Target, a DinB family protein from Spirosoma: MESTQTDITSRLVTDCQLFIDVAEHLSEDQFKRQINGKWSVAEVMQHLYLSARPVAKLMAGPRDVLKQWGFAEMPSRSYETIAAIYQKALGLRRLAPATMTPRPEDMAVEKHVIVNRFQTIYQALVESINGWSDDELDSFLIPHPLLGYLTVREMLYFTSAHTQHHLVLLPDEESTYLTNG

Starting design, a 68-residue minibinder: DLSLEELLKYWGFMLKEMGRWAIPAILPVAVKRTGKSEEEAEEMLEELYREYSEEYDEEEDEENRQDY

Predicted complex (target, then binder):
Amino acid sequence: MESTQTDITSRLVTDCQLFIDVAEHLSEDQFKRQINGKWSVAEVMQHLYLSARPVAKLMAGPRDVLKQWGFAEMPSRSYETIAAIYQKALGLRRLAPATMTPRPEDMAVEKHVIVNRFQTIYQALVESINGWSDDELDSFLIPHPLLGYLTVREMLYFTSAHTQHHLVLLPDEESTYLTNG
Amino acid sequence: DLSLEELLKYWGFMLKEMGRWAIPAILPVAVKRTGKSEEEAEEMLEELYREYSEEYDEEEDEENRQDY
């Protein structure tokens, strides 16, 4: 039977690679162009990077820091439940925090720099999972700006659902490569 | 258990990485561990945020925010 750590790892690796594939099919201009006032692909990738970075840093750091928030009293919710809760929060028009919003100086670099940051932080998440037992993933809590306290497993599910949400919302002209393989 | 000195470093780090929205999540622990009033602890956390955040214009960043 496949372990739950393998499922999370597989999701994050797939999510990351799909976004990188999109970025690699775009010219620098297409990558950085906003369409209809919405974030460019570059800005979405930076937003996802900024959103994932605190989780990656906390998982790589000393776990004693997380004890300040206590331990979960209920089992981790499923990926599907976390994804549904996230979509409900978006229906309430919840904005990204300022610290997870791309800044002009973040965007004043070449495409490969933005893609590399994104890839590096997702790799750090995946590598961190290997150092965490299932019990630890289900016991430690991290606060989330939209969803309140989540277990570390739930934060990883959120990270995947968040990545998929933004991937699905990319304009057709920037995402057609996904359907052609 | 972490010392208060170690916690202050991590609170500064957390506020930098997560943002000001994390103050409510840290505040009860800060009150408990420092013995400060809620108002004093909040001011301390605001100062840590400013200290650990580099050049940061929250007003400009607020204007650029989009859906999470």

The site spans several neighbouring surfaces of the target. Binder helix 1 lies against the basic R53 and K57 and the nonpolar L58, V65 and W69. Helix 2 covers the target's P143 to P145. The binder's tail runs past the target's G37 to W39 and R94 to T101, and ends in a pocket lined by H47, L146, F158 and H162. All structures and binding effects here come from computation, and none has been measured.

Each mutant is made from the working design, meaning the best so far, and compared with it.

Binding to the target under A22L is predicted to improve. The alanine, in helix 2, has no lasting contact with the target, whereas leucine reaches the target's P143. The longer nonpolar side chain probably helps by covering more of the proline ring, which the binder's W21 and A25 already lean on. A22L enters the working design.

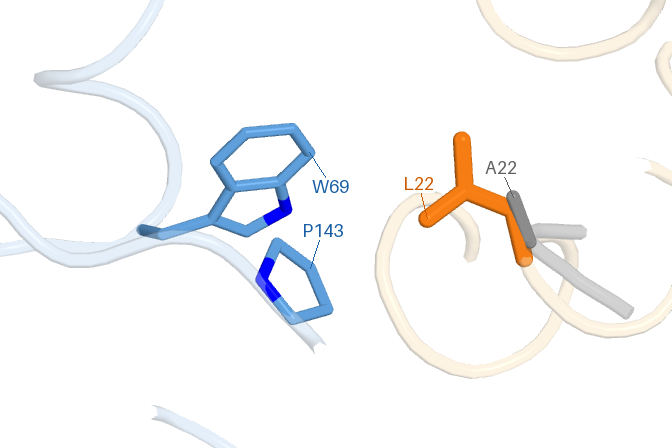
A22L, with the old side chain in gray, the new one in orange and the target's W69 and P143 in blue. Dashes in these pictures mark polar contacts in a single prediction; the discussion ignores those that don't recur across predictions.

Following M14Q, the binder is expected to hold the target about as tightly as the working design does. The methionine in helix 1 rests against the target's L58, V65 and W69. Glutamine keeps only W69 from that patch but adds a hydrogen bond to the target's Q68, while the binder's F13 comes away from the target's K57. The polar gain seems to offset the lost packing, and the working design stays as it is.

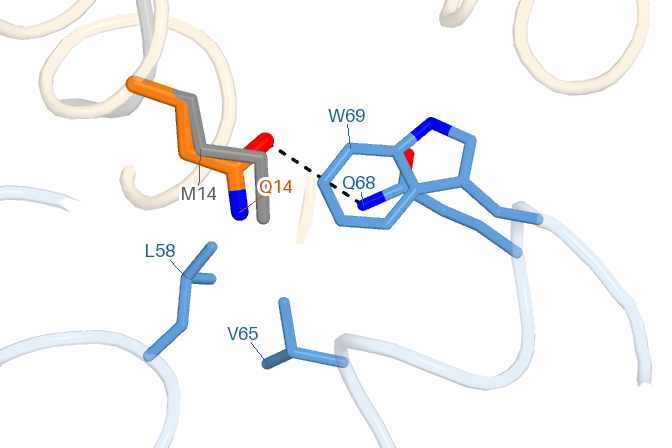
M14Q with the target's L58, V65, Q68 and W69.

The modelled grip of the S53T mutant neither tightens nor loosens. Neither serine nor threonine at this helix 3 position is in steady contact with the target. Contacts do appear elsewhere: the binder's G19 and N64 form backbone hydrogen bonds to the target's T99 and W39, respectively, and its E60 meets the target's P104. They bring no clear benefit, and the mutant is set aside.

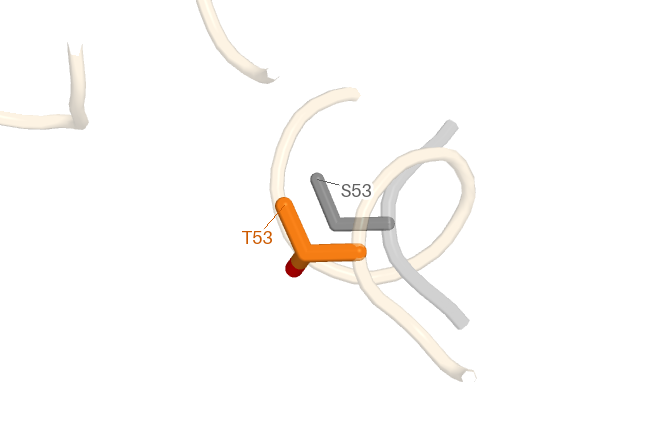
S53T, with no target residue near enough to be drawn.

Predicted binding under G19A/I26Y/Q66W is severely impaired. In the working design, G19 grazes the target's T99, and I26 grazes its Q68 and W69. The binder's Q66 is much more engaged, lying against the target's K38 and W39 and hydrogen bonding to the backbone of G37, W39 and A96. The mutant cannot be placed on the target reliably, so its contacts are unknown. A bulky indole in place of the glutamine amide could be responsible, as could the loss of a flexible loop glycine, but the effects cannot be separated. None of the substitutions is kept.

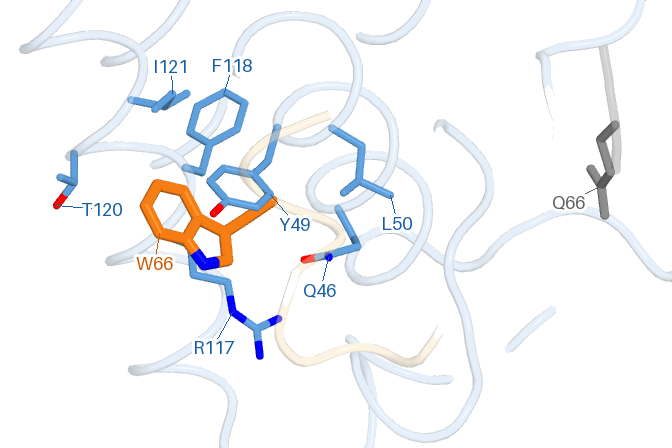
Q66W, with the mutant laid onto the earlier design's pose and the target's Q46, Y49, L50, R117, F118, T120 and I121 drawn.

Following E17Y/D67E/Y68Q, computed affinity stays about level with the working design. Tyrosine at binder position 17 lies along the target's R53 and K57, without the salt bridges that glutamate makes to them. In the tail, position 67 loses its faint contacts, and position 68 gives up all its steady packing and hydrogen bonds in the pocket. The binder's M18 gains the target's L58, and its R65 loses the target's A98. The contacts do not explain why so much can go at so little cost. The working design is unchanged.

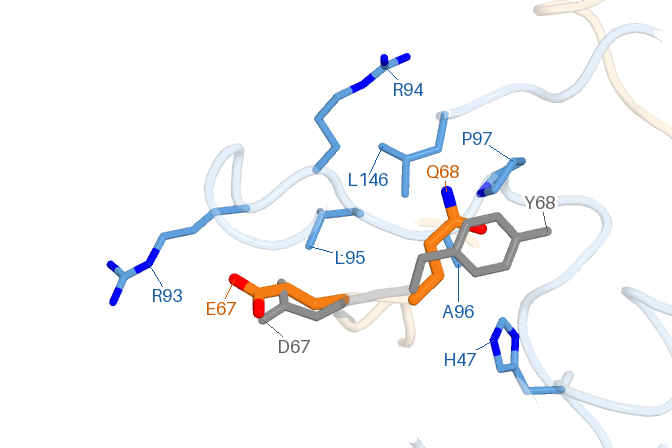
Y68Q and D67E with the target's H47, R93 to P97, and L146.

The grip of the F13V/M14Q/S53T mutant is predicted to tighten. Valine only brushes the target's K57, where phenylalanine rests against it. Q14 again trades nonpolar packing for a hydrogen bond to the target's Q68, and T53 still has no steady target contact. Elsewhere, the binder's E17 shifts its packing from the target's P54 to R53, while its E60 and N64 pick up the target's P104 and W39.

M14Q and S53T are each neutral alone, so the gain may come from F13V or from the combination; no mutant tests F13V by itself. All three join A22L in the working design.

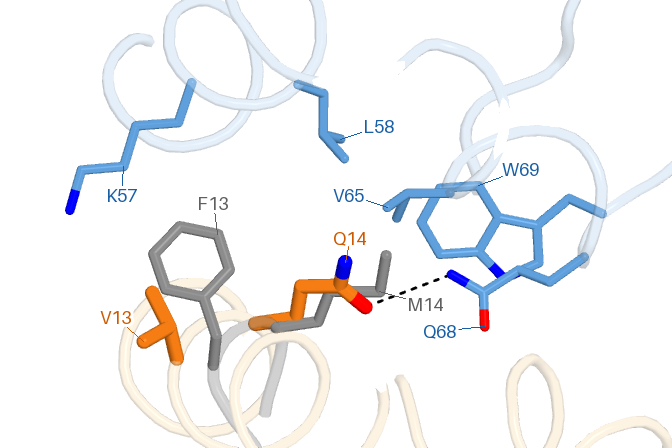
M14Q and F13V with the target's K57, L58, V65, Q68 and W69.

Binding under Y68F is preserved in the prediction. Phenylalanine keeps the packing of the terminal tyrosine, including that with the target's H47, P97, L146, F158 and H162, and adds the target's S51. The hydrogen bonds to the target's H47, Y86, H162 and H166 survive, since they come from the binder's backbone. The tyrosine hydroxyl therefore looks dispensable, but removing it offers no clear gain and Y68 stays.

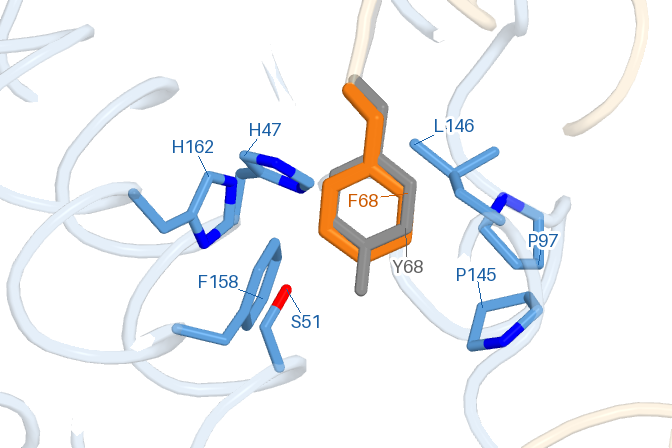
Y68F among the target's H47, S51, P97, P145, L146, F158 and H162.

Following E17H, the binder is predicted to bind much less tightly. Glutamate in helix 1 forms salt bridges with the target's R53 and K57. Histidine hydrogen bonds to R53 and sits against R53 and P54, but it is mostly uncharged and makes neither bridge. A new salt bridge from the binder's D67 to the target's R93 does not make up the difference. Lost charge pairing probably contributes, though it cannot be the whole explanation, since the earlier mutant containing E17Y tolerates that loss. E17 is retained.

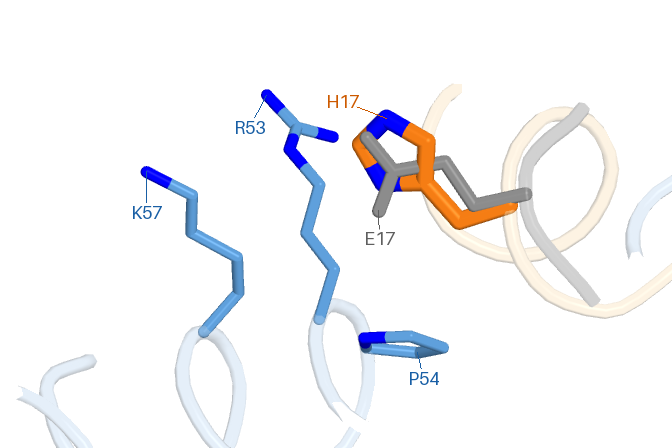
E17H with the target's R53, P54 and K57.

The computed grip of the Y10A/Q14I/Y68W mutant loosens. Alanine at binder position 10 keeps the target's V65 but no longer reaches P62. Isoleucine at 14 exchanges the hydrogen bond to the target's Q68 for packing against L58 and W69. Tryptophan still occupies the pocket, but its backbone loses the hydrogen bonds to the target's H47 and H162, perhaps because the larger ring displaces the chain end. Any of these changes could carry the cost, and none is adopted.

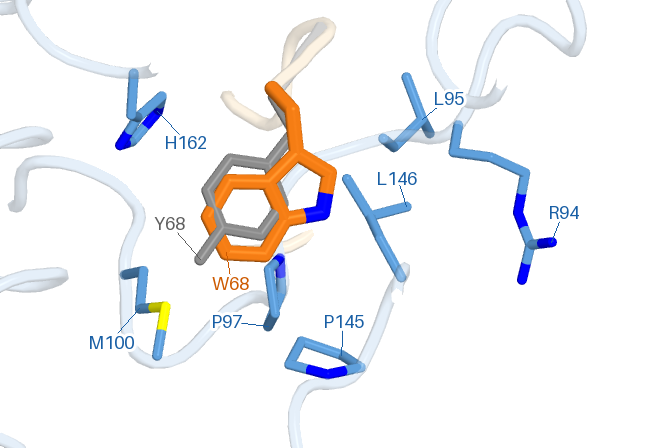
Y68W with the target's R94, L95, P97, M100, P145, L146 and H162.

Binding under L22I/D61S/Y68M is predicted to be impaired. Isoleucine, which branches closer to the backbone than leucine, hardly reaches the target's P143. Serine in helix 4 stays against the target's A98 but loses aspartate's salt bridge and packing with R103. Methionine keeps most of the terminal backbone hydrogen bonds, yet leaves the target's P97, H144 and P145, which the flat aromatic ring covers. New contacts from the binder's A25 and R65 to the target's Y149 and P97 apparently fail to balance these losses. The working design stands.

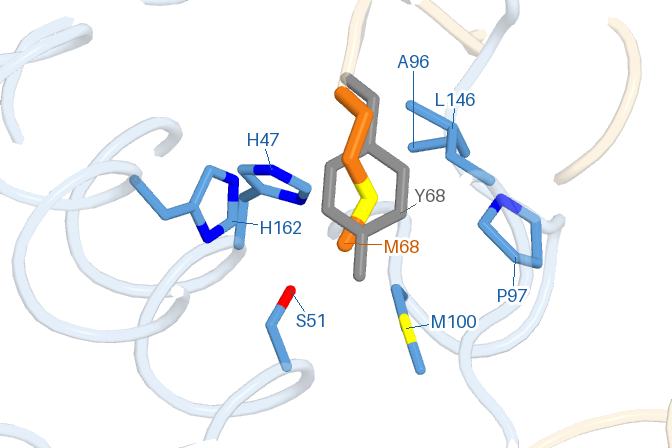
Y68M with the target's H47, S51, A96, P97, M100, L146 and H162.

Following A25N/R65F/Q66F, the binder is expected to bind less tightly. Asparagine in helix 2 gains a hydrogen bond to the target's Y149, but the backbone bond to W69 disappears. In the tail, R65 and Q66 both use their side chains to hydrogen bond to the target's backbone, which phenylalanine cannot do. F65 merely skims the target's L95, and F66 retains only packing against W39. The salt bridge from the binder's D61 to the target's R103 also goes. A poorly anchored tail is a plausible cause, although A25N may share in the result. The mutant is dropped.

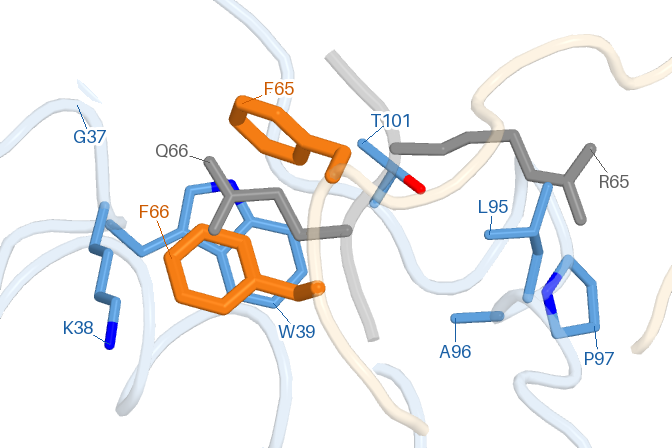
Q66F and R65F with the target's G37 to W39, L95 to P97, and T101.

The predicted grip of the E17L mutant loosens. Leucine fits against the target's R53, P54 and K57, and the binder's Q14 gains contact with the target's L58, but the salt bridges are gone. In this background, nonpolar contact with the basic side chains appears to be worth less than pairing with their charges. Glutamate stays.

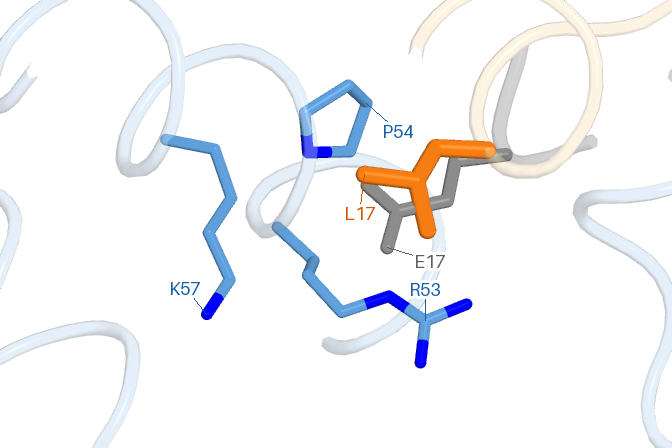
E17L beside the target's R53, P54 and K57.

Modelled binding under M18I is greatly impaired. Like methionine, isoleucine at this helix 1 position touches the target's P54 and makes a backbone hydrogen bond to T99, and it also reaches L58. The binder's L22 gains the target's W69, while its E17 and E60 lose their packing against the target's R53 and P104. These modest shifts do not account for so large a drop. A β-branched side chain may suit the end of the helix poorly, but that is conjecture. M18 is kept.

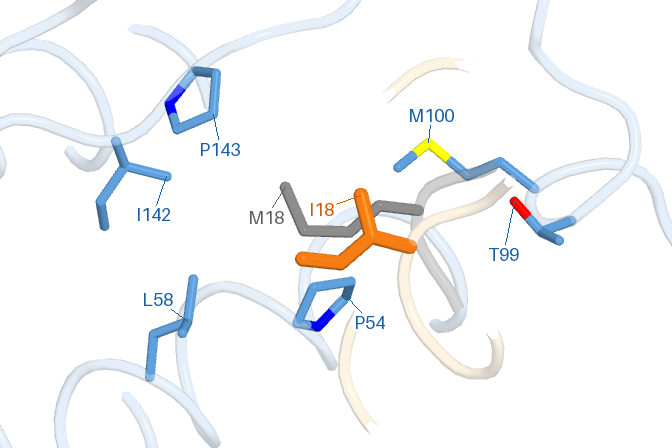
M18I with the target's P54, L58, T99, M100, I142 and P143.

Following E17R, the binder is predicted to hold the target far less tightly. No trustworthy bound arrangement emerges, so there are no new contacts to inspect. The substitution puts a positive charge where glutamate pairs with the target's R53 and K57, making repulsion a likely reason. It is not carried forward.

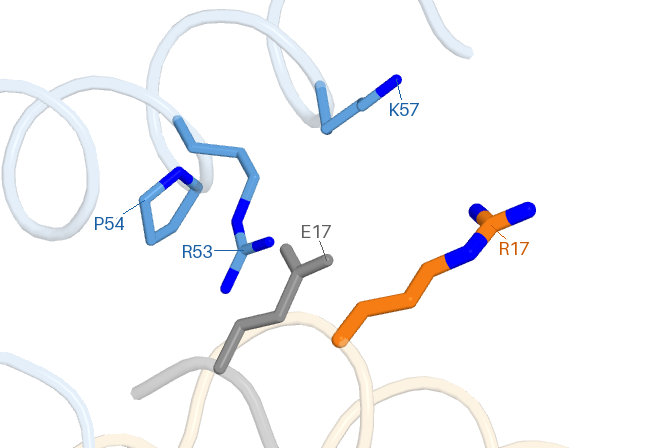
E17R with the target's R53, P54 and K57.

The expected grip of the G19N mutant loosens sharply. G19 sits in the loop between helices 1 and 2, where its backbone hydrogen bonds to the target's T99. With asparagine, the binder's placement becomes uncertain, as it does in the earlier mutant containing G19A. This suggests that the turn needs glycine's small size or backbone freedom, and the working design keeps it.

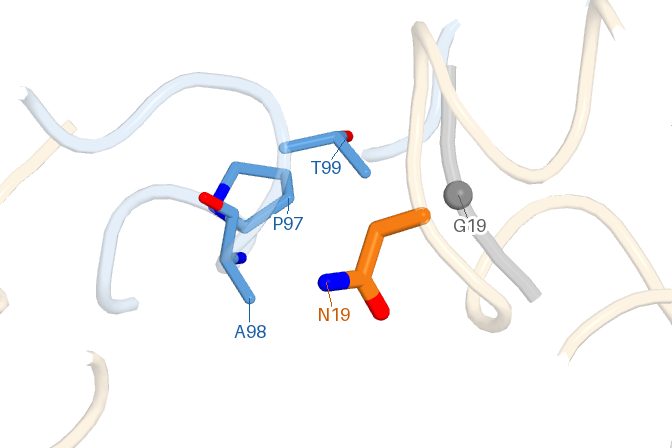
G19N with the target's P97, A98 and T99.

Computed binding under D1S/Q14E/Q66D is impaired. Serine removes an acidic side chain from beside the target's D64. E14 keeps the hydrogen bond to the target's Q68 and adds packing against W69. The shorter D66 gains a salt bridge with the target's K38 but loses the hydrogen bond to G37. Nearby, the binder's D67 and Y68 gain polar contacts with the target's R93 and H144, and its R65 leaves the target's A98. Much of this looks favorable, so the contacts do not readily explain the decline. The working design is unchanged.

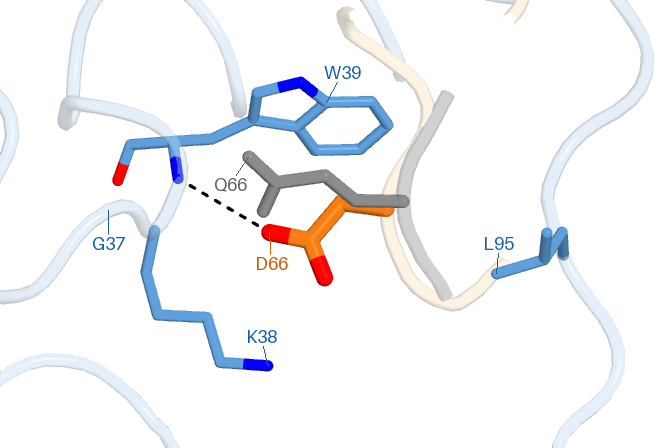
Q66D with the target's G37, K38, W39 and L95.

Following L2M/E17D/Q66E, the binder is predicted to bind less tightly. Methionine meets the target's V65 just as leucine does. Aspartate preserves the salt bridges to the target's R53 and K57 but no longer lies along their side chains. Glutamate at 66 has glutamine's shape without its amide donor, and the hydrogen bond to the target's G37 is again lost. The binder's E60 and R65 also leave the target's P104 and A98. Reach at 17 and a donor at 66 may both matter, though neither is isolated here. The mutant is not kept.

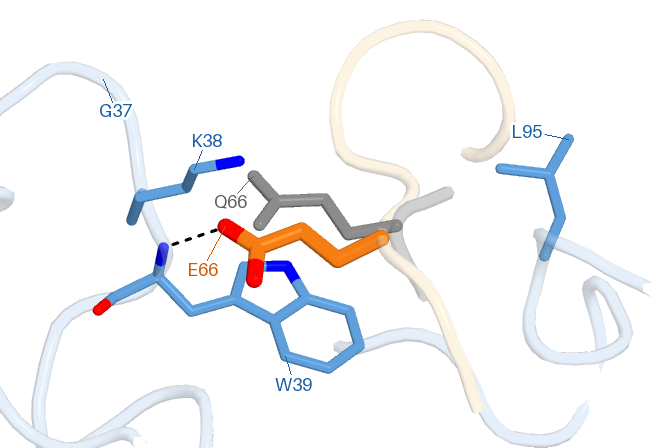
Q66E beside the target's G37, K38, W39 and L95.

The best design overall is F13V/M14Q/A22L/S53T: DLSLEELLKYWGVQLKEMGRWLIPAILPVAVKRTGKSEEEAEEMLEELYREYTEEYDEEEDEENRQDY

It is predicted to bind far better than the starting design, and its interface is modelled with confidence.

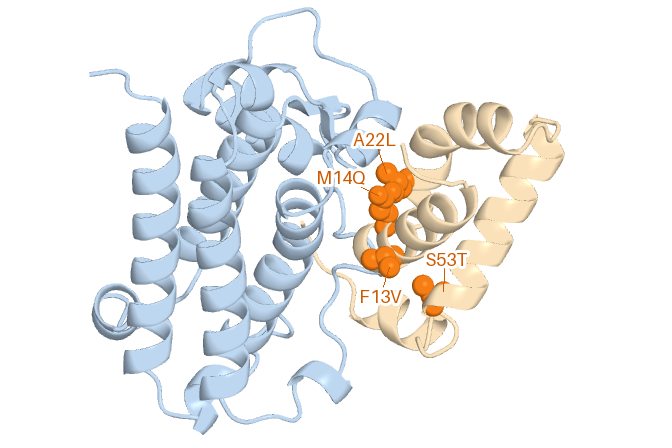
The whole final complex, with the target in pale blue, the binder in pale orange and the side chains that differ from the start as orange spheres.

Along binder helix 1 and the following turn, the predictions favor glutamate at 17 facing the target's R53 and K57, methionine at 18, and glycine at 19 beside the target's T99. In helix 2 they favor leucine at 22 against the target's P143, next to the broad contact made by the binder's W21, which is never varied. V13, Q14 and T53 are favored as a set, with the glutamine hydrogen bonding to the target's Q68.

Toward the C terminus the evidence comes mostly from combined substitutions and is less firm. It points to an acid at 61 for the target's R103, and to hydrogen bond donors at 65 and 66 for the target's loop backbone. Tyrosine and phenylalanine serve about equally in the pocket at 68, although one mutant gives up that pocket with no clear net cost.

The predictions argue most strongly against histidine or arginine at 17, isoleucine at 18 and replacing the glycine at 19. They also disfavor leucine at 17, and the combinations that put an aromatic or acidic residue at 66, or tryptophan or methionine at 68.